# Designing a minibinder for a Cyphellophora europaea ergosterol biosynthesis protein

The target is an ergosterol biosynthesis protein from Cyphellophora europaea CBS 101466.

Target sequence: MASTSTNTNISPYLFLTASLLNALAVPGHIIFGRQNVDPTLRALQGRSDSPTHAVGLAAARVGFEHMTVGIFAAAILNYRWSATNGPQGRDEHALFWALLGGGWWVGRRYWRVGEYGPLVLCLWGPPLCSLAAWALAQH

Starting binder: ISLEEFQKLYAEVVLDVWENFLKEFLKKIKKNGDDDDDDDDEDFAFFFADDDDDDAASDFALLKFFYVFLKAYFKEVI

Every structure and effect described here comes from computational prediction, with no binding measured in the lab.

## The first helix and its lead-in

The first round makes the mutation I1M, in a binder residue whose backbone hydrogen-bonds to target Y13. The variant's affinity probably stays level with the running best, which is the starting design. Methionine keeps the bond, as makes sense for a contact that needs no particular side chain.

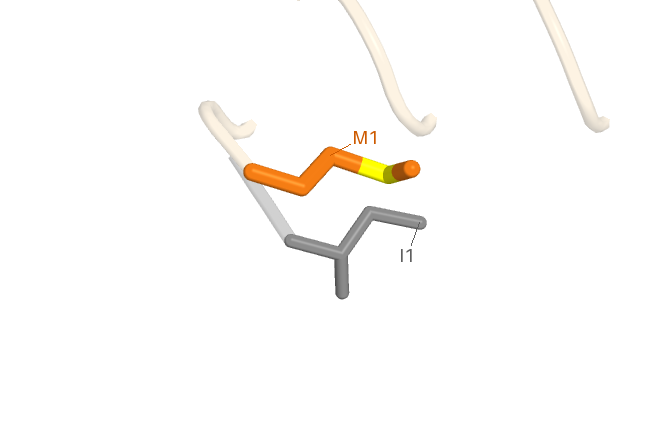
I1M in close-up, with the old side chain gray, the new one orange and no target residue (blue in these views) near enough to draw. Only one of the repeated predictions is pictured each time, with dashes for its possible hydrogen bonds; the text goes by what most predictions agree on, which may be fewer bonds.

Next comes V17I, where the binder's valine rests against target L24. One would expect this variant to bind about as tightly as the running best. Isoleucine also meets L24, and its extra carbon seems to add little.

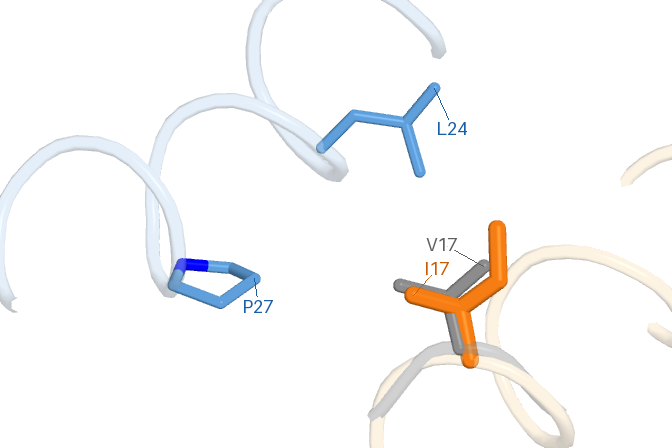
V17I beside target L24 and P27.

L3P and V14I arrive together. Binder L3 lies against target P12 and Y13, with a backbone hydrogen bond to Y13, while binder V14 touches target A23. The pair is expected to weaken the complex. Proline keeps the packing but loses the bond, and isoleucine adds target L20. Proline's missing backbone NH is a plausible cause, though neither mutation is tested alone.

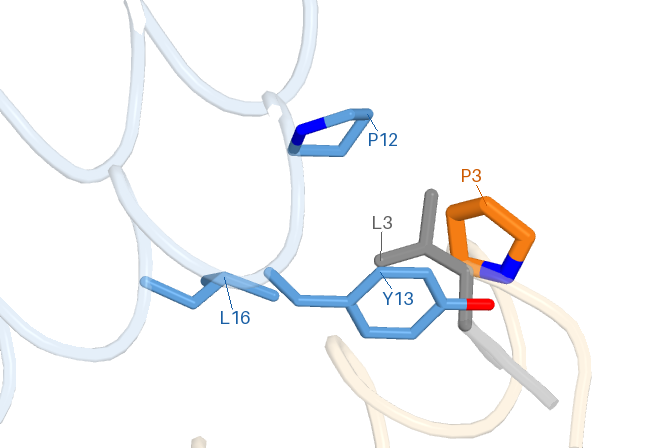
L3P with target P12, Y13 and L16.

F25W enlarges a binder ring that leans on target R34. Following this mutation, predicted binding is reduced. Tryptophan keeps R34 and also reaches target I30, so the contacts don't explain the drop.

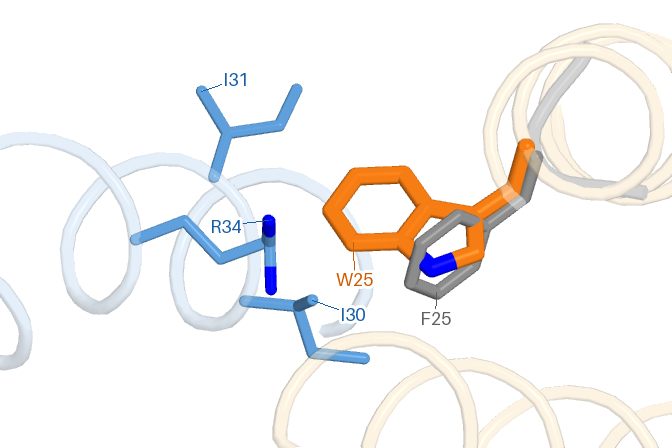
F25W near target I30, I31 and R34.

## Aromatic side chains along the binding face

On the binder's third helix, F69Y alters a ring that sits against target F72. Affinity probably remains level with the running best. Tyrosine holds the same contact, suggesting that there is room for a hydroxyl but no partner for it.

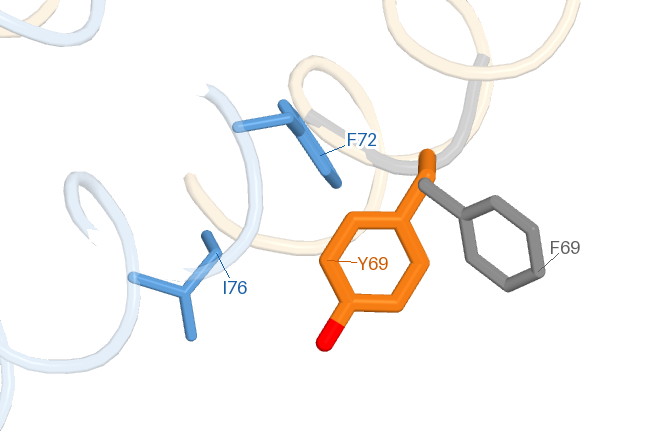
F69Y alongside target F72 and I76.

The next round combines F6M and Y10R. Binder F6 packs against target Y13 and L16. Binder Y10 touches target S19, L20 and Y79, and hydrogen-bonds to S19, including its backbone. One would expect this variant to bind far more weakly than the running best. The prediction no longer settles on a reliable pose, so there are no new contacts to read. A charge in this largely greasy patch could be costly, but losing the ring at position 6 may also matter.

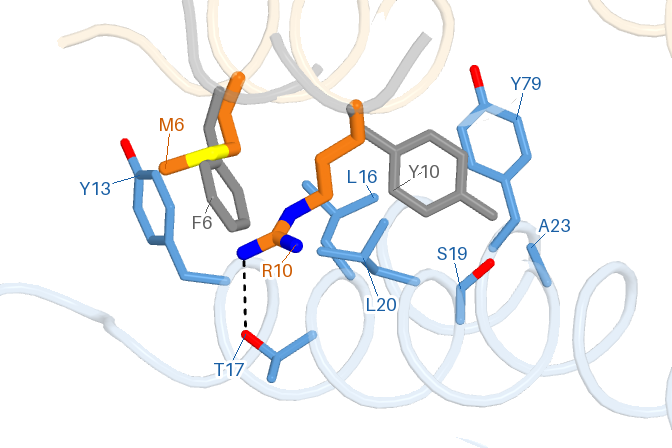
F6M and Y10R among target Y13, L16, T17, S19, L20, A23 and Y79.

F21Y changes a binder residue that covers target P27, I30 and I31. It is expected to leave the strength of the complex about unchanged. Tyrosine keeps P27 and I31 but lets go of I30, while binder D55 switches its salt bridge from target R61 to R34. These shifts may roughly cancel.

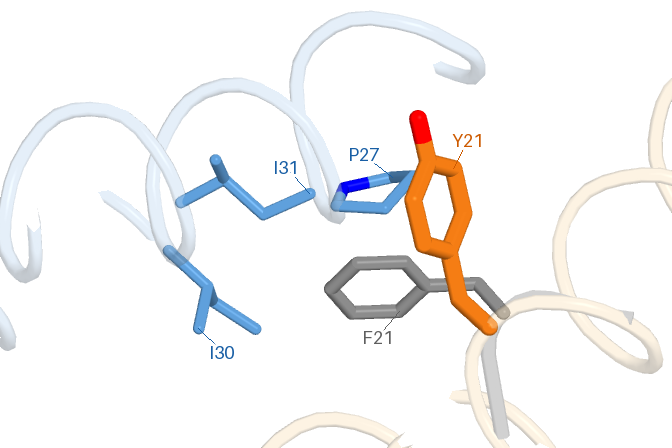
F21Y with target P27, I30 and I31.

F6Y returns to the binder ring lying against target Y13 and L16. Predicted binding is essentially unaltered. Tyrosine retains both contacts and adds a hydrogen bond to target T17. Such a bond may only repay the cost of pulling the hydroxyl away from water.

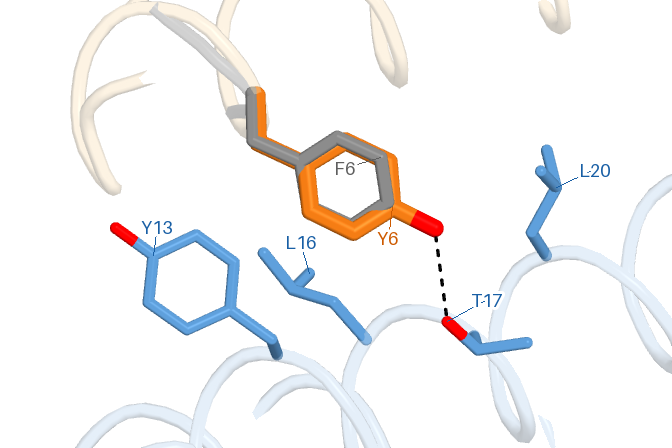
F6Y next to target Y13, L16, T17 and L20.

## The two ends of the binder

I1L revisits the binder residue whose backbone bonds to target Y13. This variant's affinity probably matches that of the running best. Leucine preserves the bond, as methionine does, which again points to the backbone as the useful part.

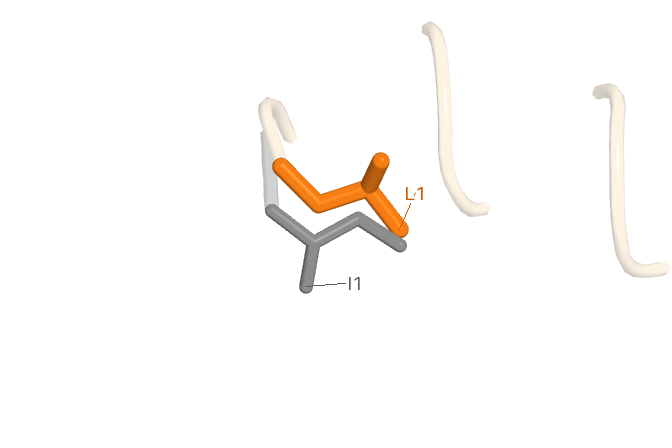
I1L, with no target residue close enough to be shown.

Near the other end, F74R replaces a binder ring that contacts target Y79. One would expect much weaker binding than with the running best. Arginine finds no stable partner on the target, and neighboring binder Y73 loses both target I76 and Y79. The phenylalanine seems to hold this end of the helix down in a way a flexible, charged side chain cannot.

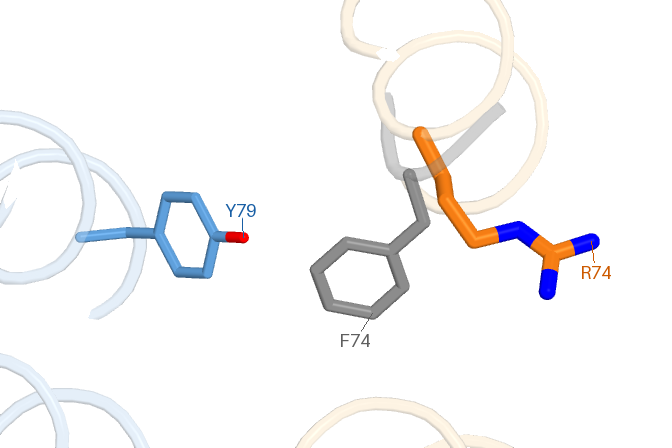
F74R and target Y79.

## The hydrophobic middle of the interface

F66Y and L70V share a round. Binder F66 touches target V69 and F72, and binder L70 also meets F72. Together they are expected to weaken the complex. Tyrosine trades V69 for target T68, valine still reaches F72, and binder S58 loses its hydrogen bond to target E65. Either a poorly accommodated hydroxyl or the shorter side chain at 70 could be responsible.

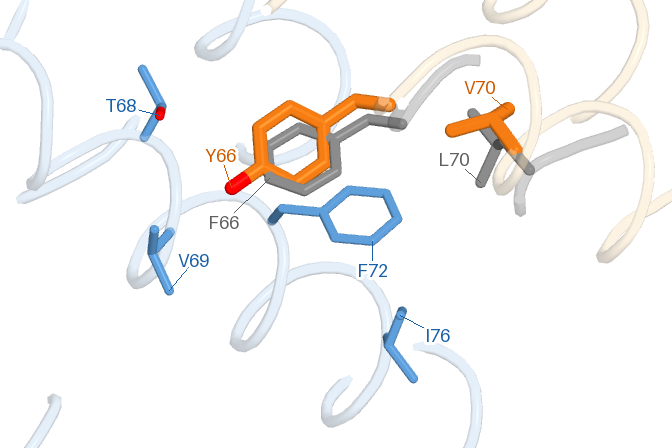
F66Y and L70V facing target T68, V69, F72 and I76.

Y10L removes the binder tyrosine that hydrogen-bonds to target S19 and packs against S19, L20 and Y79. Predicted binding is enhanced, and this variant becomes the running best. Leucine gives up S19 entirely, keeps L20 and Y79, and gains target L16. The likely lesson is that a compact nonpolar side chain suits this patch better than a polar one, which also fits the earlier result with arginine.

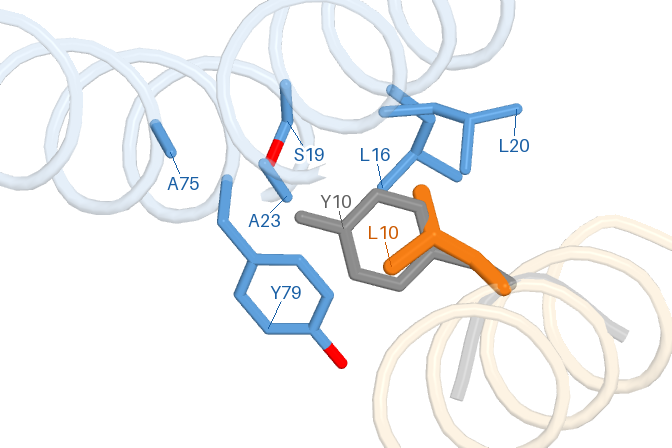
Y10L surrounded by target L16, S19, L20, A23, A75 and Y79.

With Y10L carried forward, F66M replaces a binder ring that now touches target T68, V69 and F72. Affinity probably stays about where the running best has it. Methionine keeps only F72, but binder L62 moves from T68 to V69, perhaps making up part of the loss. The mutation is not kept.

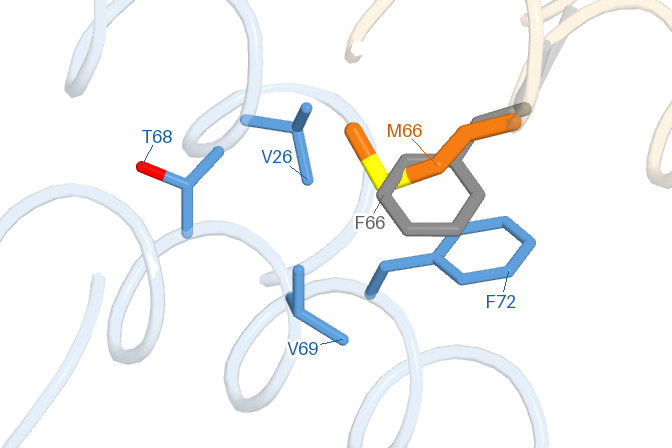
F66M with target V26, T68, V69 and F72.

V13T and W18Y follow as a pair. Binder V13 has no lasting contact with the target. Binder W18 hydrogen-bonds to the backbone of target A23 and packs against V26, P27 and F72. One would expect this variant to bind more tightly, and it takes over as the running best.

Tyrosine preserves the bond and packs against A23, V26 and P27, leaving F72, while binder F66 gains target V26. Threonine stays clear of the target. The smaller ring may let the two binder helices fit more snugly around V26, though a contribution from V13T cannot be excluded.

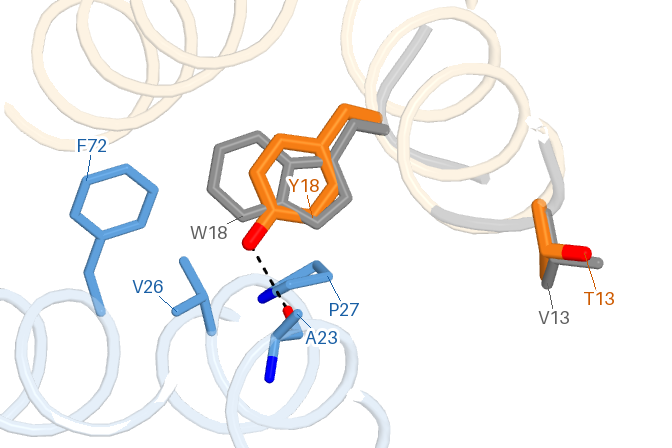
V13T and W18Y, shown with target A23, V26, P27 and F72.

F66M is now tried on top of Y10L, V13T and W18Y, where the binder's ring meets target V26, V69 and F72. It is expected to leave the complex about as strong as before. Methionine exchanges V26 for target T68 and holds the other two. Having tolerated methionine in both backgrounds, this position seems to need nonpolar bulk more than a ring.

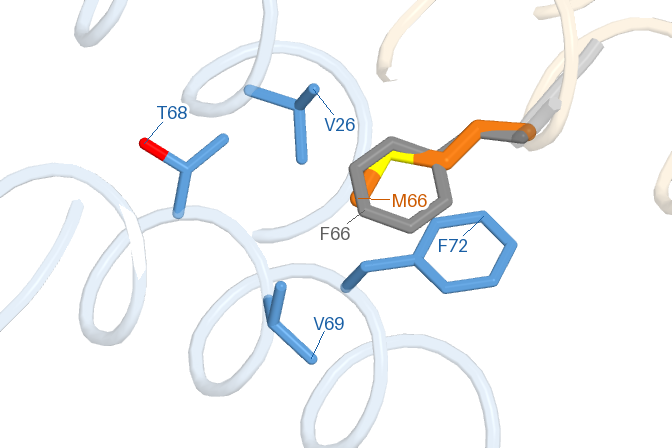
F66M in the updated binder, near target V26, T68, V69 and F72.

## The edges of the interface

F47A trims a side chain on the binder's second helix that only grazes target R34. Modelled binding is largely unaltered. Alanine makes no consistent contact with the target, so the ring was probably contributing little there.

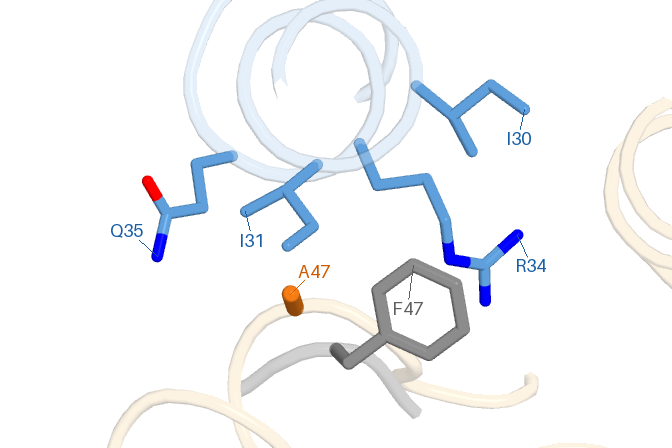
F47A near target I30, I31, R34 and Q35.

Another round pairs Q7M with D50E. Binder Q7 rests on target L16, while binder D50 sits in a loop with no regular target contact. The variant's affinity probably sinks far below the running best. Methionine touches target Y13 as well as L16, and glutamate remains unengaged. The binder shifts position, gaining a salt bridge from its D52 to target R34 but losing the backbone bonds from its I1 and L3 to Y13. Methionine may be prying that anchor loose, although the two mutations cannot be separated.

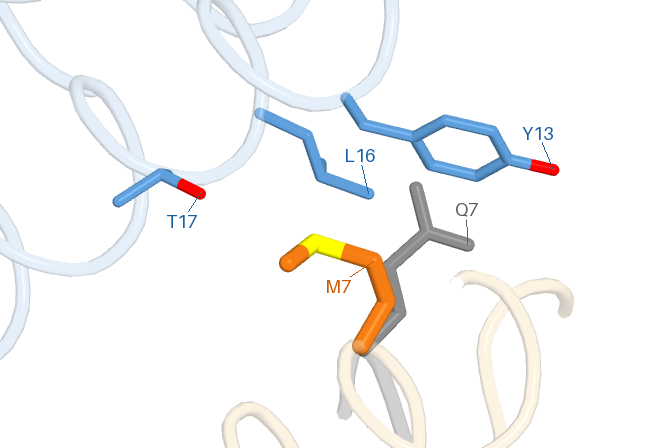
Q7M with target Y13, L16 and T17, with the old binder laid onto the new pose.

## What this target wants

The best design overall carries Y10L, V13T and W18Y. It is predicted to bind far better than the starting design, with a confidently modelled interface.

Final binder: ISLEEFQKLLAETVLDVYENFLKEFLKKIKKNGDDDDDDDDEDFAFFFADDDDDDAASDFALLKFFYVFLKAYFKEVI

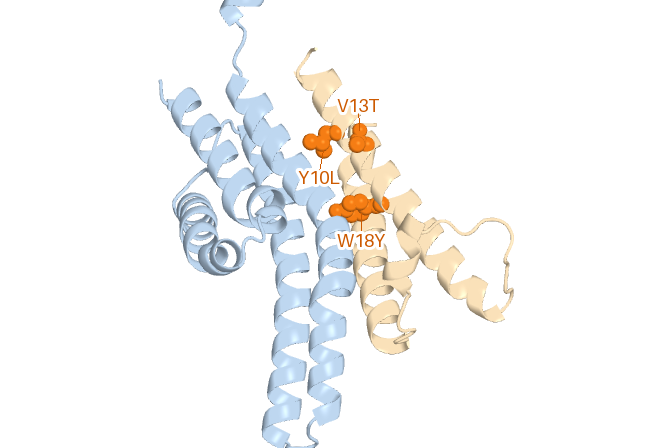
The whole final complex, with the target pale blue, the binder pale orange and the side chains that differ from the start as orange spheres.

The predictions favor a mostly hydrophobic face built from the binder's first and third helices. On the first, they favor leucine at 10 against target L16, L20 and Y79, and tyrosine at 18, tested only alongside T13, bonded to the backbone of target A23. Binder positions 6 and 21 accept phenylalanine or tyrosine, and 17 accepts valine or isoleucine.

On the third helix, binder F66, F69 and L70 gather around target F72, with methionine tolerated at 66 and tyrosine at 69. Binder Y73 and F74 cover target Y79, and the ring at 74 looks especially worth keeping.

Polar contacts frame this face. The backbones of binder residues 1 and 3 hold target Y13, binder S58 bonds to target E65, and binder D55 and D59 pair with target R61, with D59 also reaching R34. The side chains of these serine and aspartate residues are never varied, so their value is untested.

The predictions argue against arginine at binder position 74 and tryptophan at 25. They also disfavor the pairs L3P with V14I, F66Y with L70V, and especially F6M with Y10R and Q7M with D50E. Overall, they favor well-fitted nonpolar packing and intact backbone bonds over added bulk or extra side-chain hydrogen bonds.